Substitutions in a minibinder against a tetratricopeptide repeat-containing protein

The binder covers the N-terminal helix of a tetratricopeptide repeat-containing protein, along with a nearby loop and part of a distant helix in the sequence. This surface mixes hydrophobic side chains with polar and positively charged ones, and the 69-residue binder meets it with its first and second helices. All structures and outcomes here are computed predictions, not laboratory measurements.

Target sequence: MTVQLIAQKAKALARMGRRDEMLDTLERGRVVLDGMPYPDNIENHFMVDPSKYDFYAMDCYRQIGENRLARELSDEVIRASTDFHGNERWPMRIAEAQVTLGIVAAREGNLDEAVGYGRRALSGDRKSLPSLAMHSRDLSQVLTERYADEPETEAYLEQLQSIQSQ

Starting binder: SSEKEELQQEYKDLVKLIIDEIKKSNDSNLIEDLAQILKGVIKDFIQRFPDDPQAIVDFFKHIIKVINQ

Folding the sequences together gives this model.
């Protein structure tokens, strides 16, 4: 089984709420990746760089409610996706990690932090609007469920709606 | 090879898993998310087996069968 297929399966299982199967699938992916040589071309579709695996795992842990692991992996994804000059090497990975940090902050009662991450994820160039809208929807849902009457929530939802209407 | 056939079966199993969940769900957000994953799985299969047209035909026949069950 390829690491790419393993990542796709884990993501589907996480979305379905099938926690134990998702965790087993992620562990198999870690074992396969640990046995691979360093890739010659990390952008090759048939090879997955190690930081891309952390990116898949980050999303899976967020989806099943593992907030501490999701936060730890999100921090690692941002670090690995930023060069030593501070430039964004993988802007969409950073944006999705920022949305994940926002969701975790919202779950933990930190509305200002949650909105701050959500807005940061929406800023910048070279981002896929469909993917960004999909991930930002999950943050919007947590904010609406837990902070519906807050002005910060309303401001974020207006910003997101403005971007989605483009 | 037997490894090639095993990998192709893993794709078929994953596609069935995803389609079965889509068919039974009333959650439009879940359906949309699973459809995007399914699209990626199909694309990955085609790119991995470009020189095996019978495998690609069999894969799409499998998808149609699962949709119609």
């Amino acid at each position: 089984m390829t690491v790419q297929l393993i990542a796709q399966k884990a993501k589907a299982l996480a979305r379905m709420g099938r926690r134990d199967e998702m965790l087993d699938t992620l562990e198999r992916g870690r074992v396969v990746l640990d046995g691979m040589p360093y890739p010659d071309n990390i952008e090759n579709h048939f090879m997955v760089d190690p930081s891309k695996y952390d990116f898949y795992a980050m999303d899976c842990y967020r989806q099943i409610g593992e907030n501490r692991l999701a936060r730890e992996l999100s921090d690692e994804v941002i670090r690995a996706s930023t060069d030593f000059h501070g430039n964004e090497r993988w802007p969409m990975r950073i944006a999705e990690a920022q949305v994940t940090l926002g969701i975790v902050a919202a779950r933990e009662g930190n509305l200002d932090e949650a909105v701050g991450y959500g807005r940061r994820a929406l800023s910048g160039d070279r981002k896929s609007l469909p993917s960004l809208a999909m991930h930002s929807r999950d943050l919007s849902q947590v904010l609406t469920e837990r902070y519906a009457d807050e002005p910060e929530t309303e401001a974020y939802l207006e910003q997101l709606q403005s971007i989605q209407s483009q | 090879s037997s490894e090639k056939e095993e990998l192709q079966q893993e794709y078929k199993d994953l596609v069935k898993l995803i389609i079965d969940e889509i068919k039974k769900s009333n959650d439009s957000n879940l359906i949309e998310d699973l459809a995007q994953i399914l699209k990626g799985v199909i694309k990955d299969f085609i790119q991995r087996f470009p020189d095996d047209p019978q495998a690609i035909v069999d894969f799409f026949k499998h998808i149609i069968k699962v949709i119609n069950q």

Each round modifies the baseline, the leading design at that point, and is judged against it. Substituted residues always belong to the binder, and the partners they contact belong to the target.

Round 1 changes Val41, which rests against target Gln8, to Lys. The variant is predicted to bind worse and is dropped. Lysine still reaches Gln8, but binder Leu7, Leu14 and Leu34 each lose a contact, suggesting that a long, charged side chain here disturbs the surrounding fit.

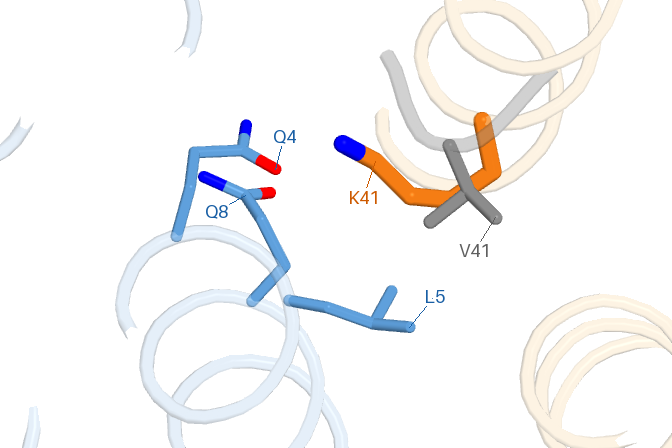
Val41 to Lys near target Gln4, Leu5 and Gln8, with the old side chain gray, the new one orange and target residues blue. Throughout, dashed lines are the polar contacts of just the one model drawn; a bond that most other predictions lack is treated as absent in the text.

Round 2 combines Glu10 to Gly with Asp44 to Ser. Glu10 lies against target Met1, while Asp44 grazes Gln4, Gln8, His45 and Phe46. Predicted binding is unchanged, and the baseline stays. Ser44 hydrogen-bonds to Gln4 and Gln8, while Gly10 gives up Met1; the effects may cancel, or both may be small.

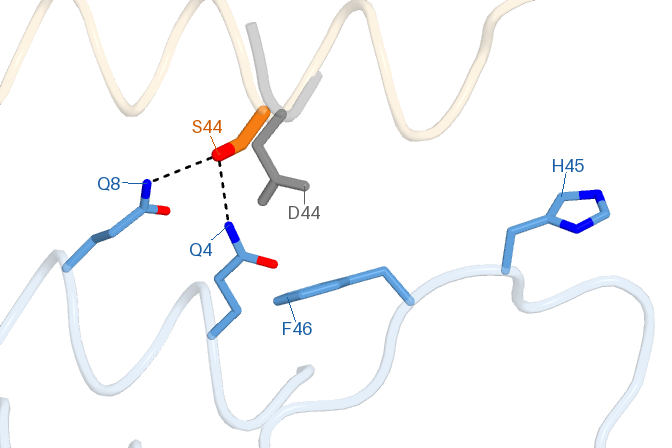
Asp44 to Ser, with target Gln4, Gln8, His45 and Phe46.

Round 3 makes Leu17 to Tyr and Asn29 to His, at positions touching target Met16 and Arg137, respectively. The pair is predicted to be deleterious and is discarded. Tyr17 adds contact with Leu13 and a hydrogen bond to Arg18, and His29 hydrogen-bonds to Arg137. These gains do not explain the decline.

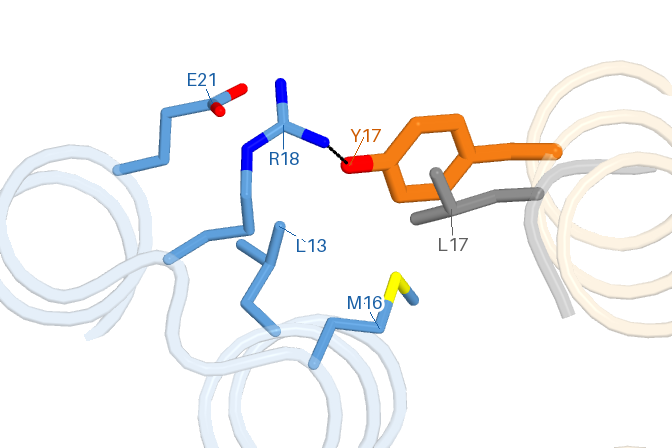
Leu17 to Tyr, with target Leu13, Met16, Arg18 and Glu21.

Round 4 changes Gln36, which has no persistent partner on the target, to Met. This is predicted to improve binding, and Met36 enters the baseline. It only brushes target Met134. A hydrophobic neighbor may suit that methionine, as may methionine's tendency to form helices, but so light a contact explains little.

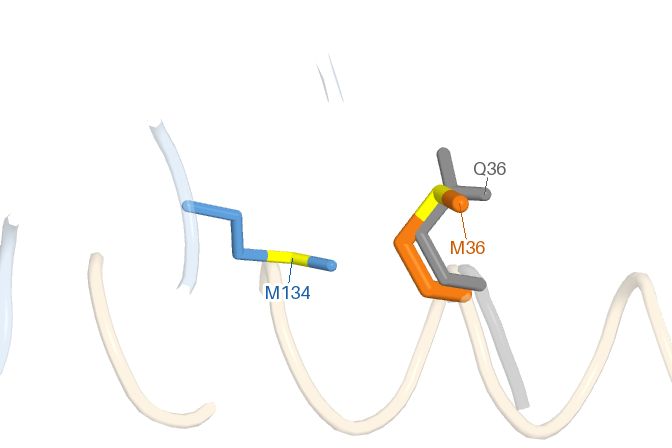
Gln36 to Met, with target Met134.

Round 5 pairs Tyr11 to Thr with Gln47 to Tyr. Tyr11 touches target Leu5, and Gln47 has no stable contact in the current baseline. The design is predicted to bind better, so both are retained. Thr11 keeps the Leu5 contact, while Tyr47 lies against Phe46 and hydrogen-bonds to target Asn44. The aromatic pairing is a plausible benefit, though the two substitutions cannot be credited separately.

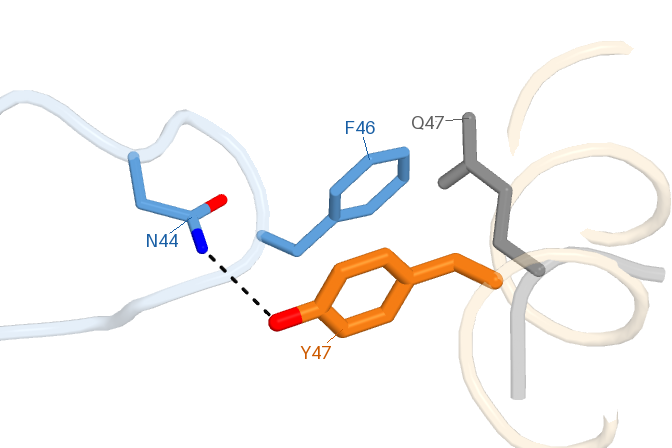
Gln47 to Tyr, with target Asn44 and Phe46.

Round 6 introduces Leu34 to Pro and Arg48 to Leu. Leu34 sits against target Ala12 and Met16, and Arg48 against Thr2. Predicted binding is sharply reduced, and neither is kept. Pro34 loses its partners, Leu48 merely skims Leu5, and binder Asp33 loses its salt bridge to Arg137. Proline lacks the backbone hydrogen that a helix needs, making it the likelier, though unproven, cause.

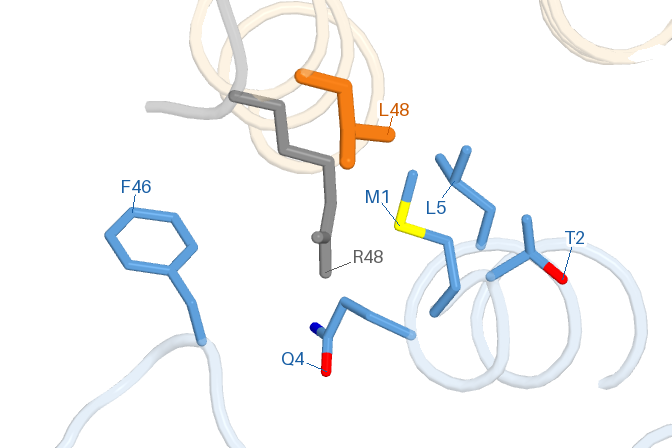
Arg48 to Leu, with target Met1, Thr2, Gln4, Leu5 and Phe46.

Round 7 changes Asp33 to Leu. The aspartate forms salt bridges with target Arg15 and Arg137, but also lies near the like charge of Asp138. The substitution is computed to be unfavorable and is set aside. Leucine touches Arg15 and Met134, yet this apparently cannot replace a negative charge between the arginines.

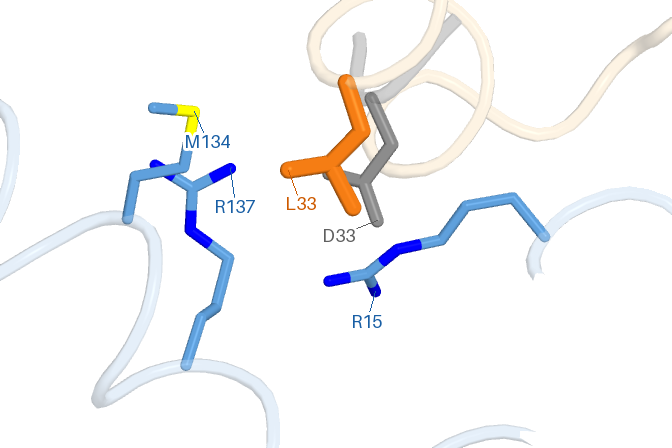
Asp33 to Leu, with target Arg15, Met134 and Arg137.

Round 8 joins Glu32 to Ala with Asp44 to Thr. Glu32 touches target Met134 and forms a salt bridge with Arg137; Asp44 lightly contacts Thr2, Gln4 and Phe46. The combination is predicted to be neutral and is not adopted. Ala32 loses its contacts, while Thr44 and the backbone of binder Gly40 hydrogen-bond to Gln8.

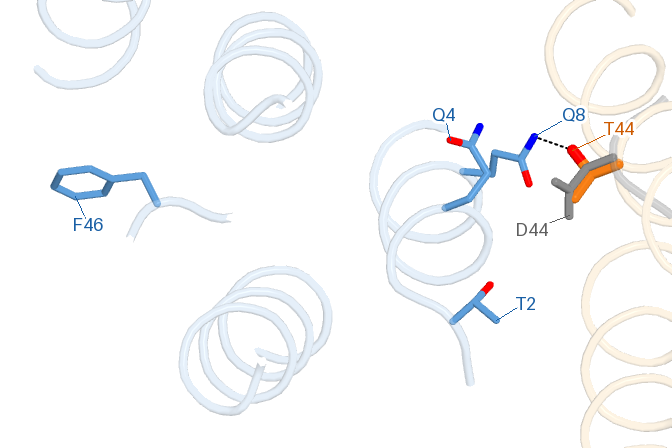
Asp44 to Thr, made alongside Glu32 to Ala, with target Thr2, Gln4, Gln8 and Phe46.

Round 9 tests Asp44 to Thr alone, starting from the same light contacts. Predicted binding is unchanged, so Asp44 remains. The hydrogen bonds to target Gln8 reappear, while binder Ile37 loses touch with it. Comparison with round 8 suggests that the Glu32 salt bridge contributes little.

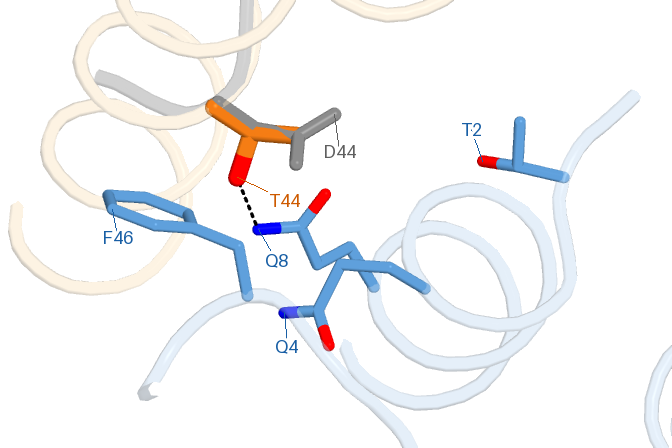
Asp44 to Thr alone, with target Thr2, Gln4, Gln8 and Phe46.

Round 10 changes Lys43, at the fringe of target Phe46, to Gln. The effect is predicted to be neutral, and the baseline stands. Glutamine lies more fully against the ring, apparently without adding much at this edge.

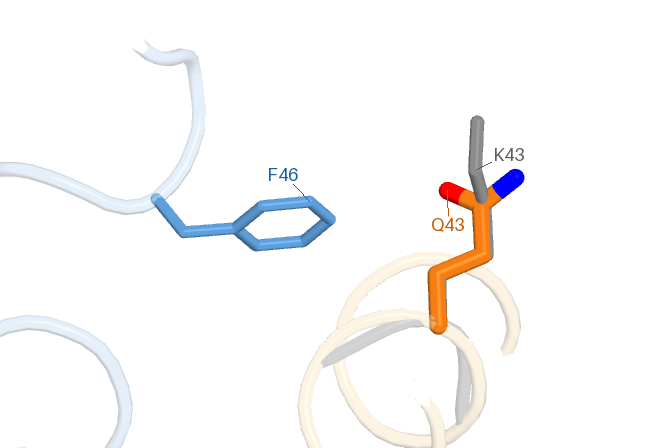
Lys43 to Gln, with target Phe46.

Round 11 changes Arg48, which touches target Thr2, to His. The variant is predicted to bind about as well and is not carried forward. Histidine preserves the contact, while target Leu5 trades binder Thr11 and Leu14 for Asp44. Arginine's length and charge seem dispensable here.

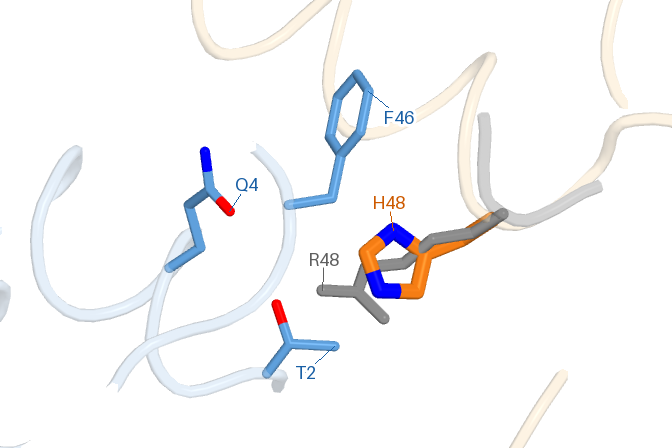
Arg48 to His, with target Thr2, Gln4 and Phe46.

Round 12 combines Asn29 to Arg with Asp44 to Glu. Asn29 rests on target Arg137, and Asp44 skims Thr2, Gln4 and Phe46. Predicted binding is unchanged, as is the baseline. Glu44 hydrogen-bonds to Thr2 and the Leu5 backbone, and Arg29 forms a salt bridge with Asp138. However, Arg29 also approaches the positive Arg137, which loses its bridge to binder Asp33, so gains and losses may balance.

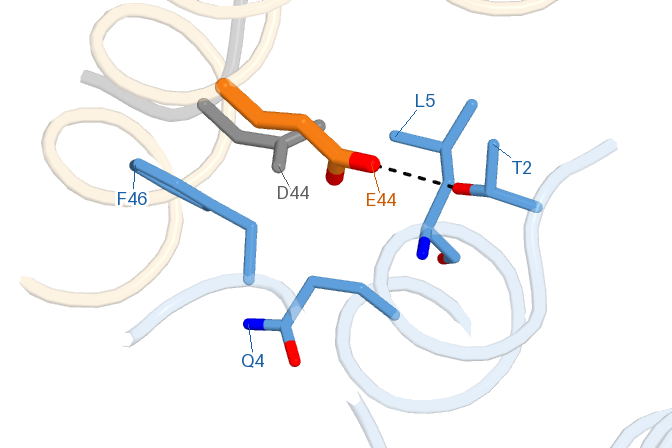
Asp44 to Glu, with target Thr2, Gln4, Leu5 and Phe46.

Round 13 changes Asn29, still beside target Arg137, to Asp. This is predicted to impair binding, and Asn29 stays. Aspartate gains a salt bridge to Arg137 and a hydrogen bond to Gln141, while binder Met36 loses Met134. The cause is unclear, though another acid near binder Glu32 and Asp33 may crowd negative charge.

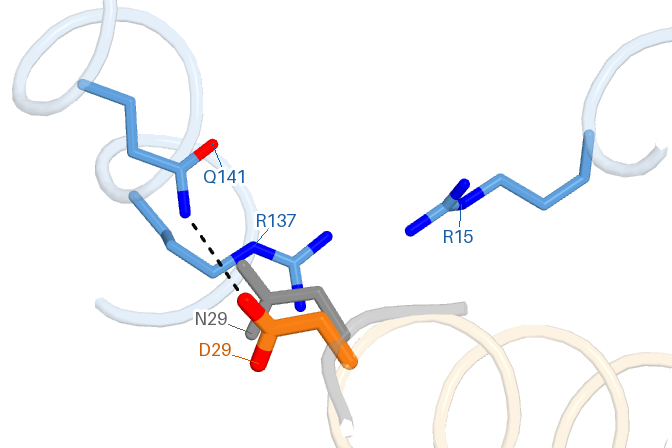
Asn29 to Asp, with target Arg15, Arg137 and Gln141.

Round 14 changes Asp44, loosely adjoining target Thr2, Gln4 and Phe46, to Asn. The substitution is predicted to be neutral and is left out. The new amide settles against Phe46, and the position appears not to need a charge.

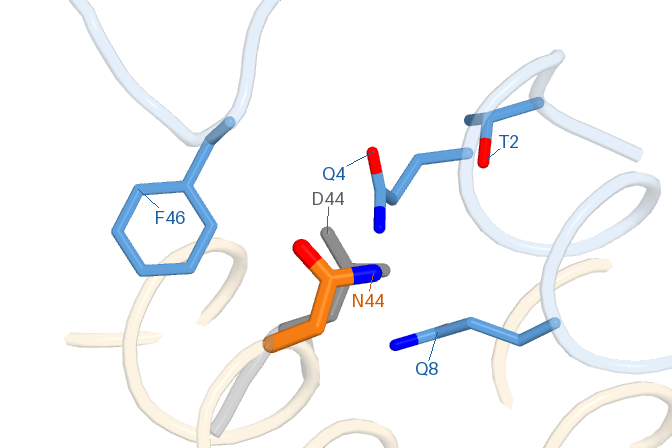
Asp44 to Asn, with target Thr2, Gln4, Gln8 and Phe46.

Round 15 makes Leu17 to Met and Tyr47 to Leu. Leu17 touches target Met16, while Tyr47 contacts Phe46 and hydrogen-bonds to target Asn44. Predicted binding is unchanged, and neither is adopted. Met17 reaches both Leu13 and Met16; Leu47 keeps Phe46 but loses the hydrogen bond. Hydrophobic contact may suffice at 47, unless Met17 masks a loss.

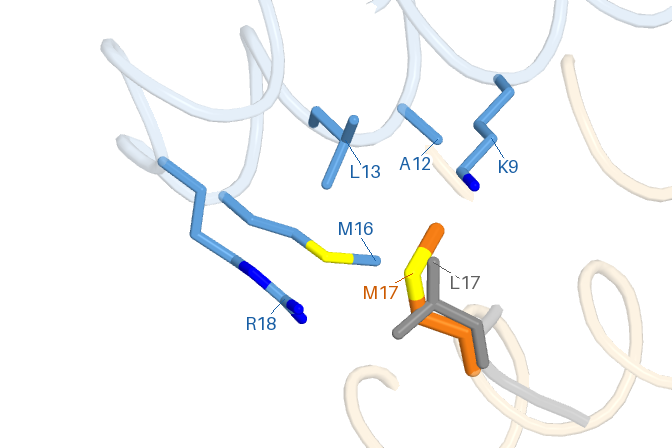
Leu17 to Met, with target Lys9, Ala12, Leu13, Met16 and Arg18.

Round 16 changes Gly40, in faint contact with target Gln8, to Glu. The substitution is computed to be favorable and joins the baseline. Glutamate lies along Gln8 and hydrogen-bonds to His45, and binder Ile37 gains contact with Arg15. The side chain probably fills vacant space, and may also steady the helix better than glycine does.

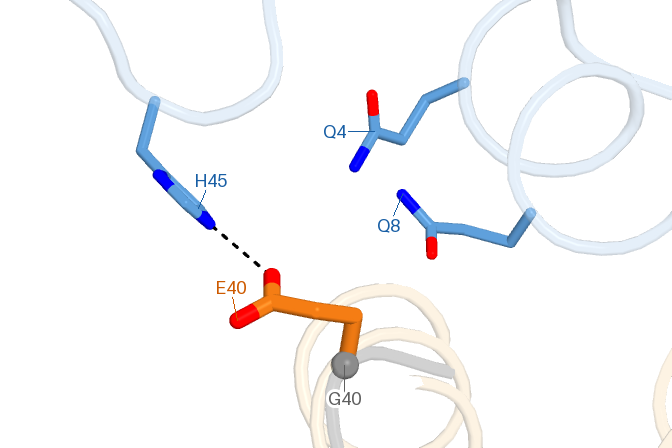
Gly40 to Glu, with target Gln4, Gln8 and His45.

Round 17 pairs Leu14 to Tyr with Asp44 to Leu. Leu14 sits against target Lys9, and Asp44 grazes Thr2, Gln4, Leu5 and Phe46. The design is predicted to bind far worse and is discarded. Tyr14 hydrogen-bonds to the backbone of Gln8 and Lys9, and Leu44 contacts Met1, Gln4, Leu5 and Phe46, but binder Leu7 and Glu10 lose their hold on the target's N-terminus. The added bulk at either position may displace the first helix.

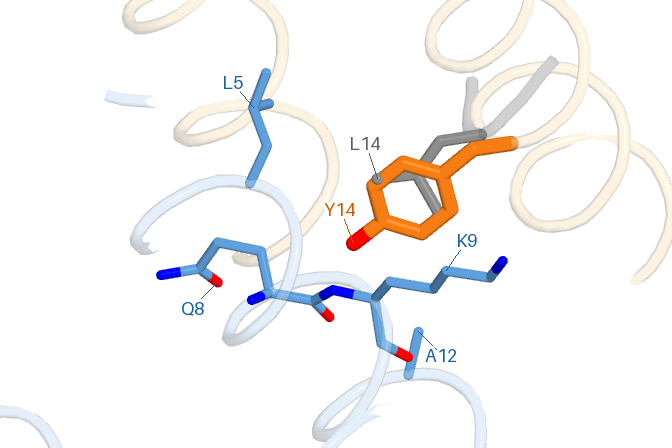
Leu14 to Tyr, with target Leu5, Gln8, Lys9 and Ala12.

The best design overall comes from round 16 and carries Tyr11 to Thr, Gln36 to Met, Gly40 to Glu and Gln47 to Tyr. It is predicted to bind far better than the starting binder, with a confidently modelled interface.

Final binder: SSEKEELQQETKDLVKLIIDEIKKSNDSNLIEDLAMILKEVIKDFIYRFPDDPQAIVDFFKHIIKVINQ

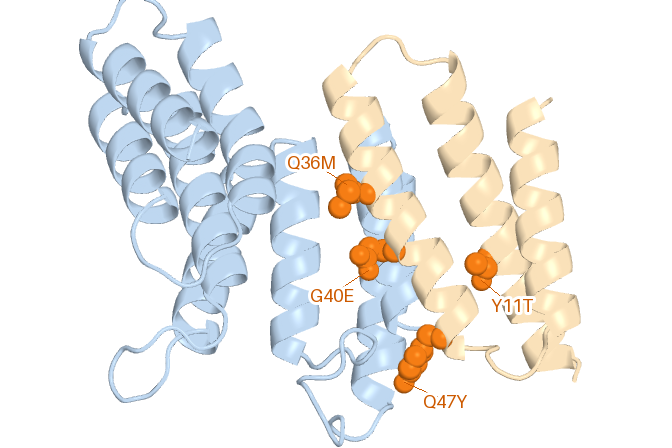
The final complex, with the target pale blue, the binder pale orange and side chains that differ from the start as orange spheres.

The predictions favor aliphatic side chains along the target's N-terminal helix, where binder Leu14, Leu17, Ile18, Leu34, Ile37 and Val41 cover the stretch from target Leu5 to Met16. They also favor an acid at binder position 33 between target Arg15 and Arg137, methionine at 36 beside Met134, and glutamate at 40 reaching Gln8 and His45. Tyrosine or possibly leucine at 47 suits target Phe46, with threonine accommodated at 11. Position 44 tolerates several polar residues, and the charges at 32, 43 and 48 appear optional.

The predictions argue against lysine at 41, leucine at 33 and aspartate at 29. Proline at 34 and tyrosine at 14 or 17 also warrant caution, although each was tried only with a second substitution. On this surface, a new hydrogen bond or salt bridge does not by itself imply better predicted binding.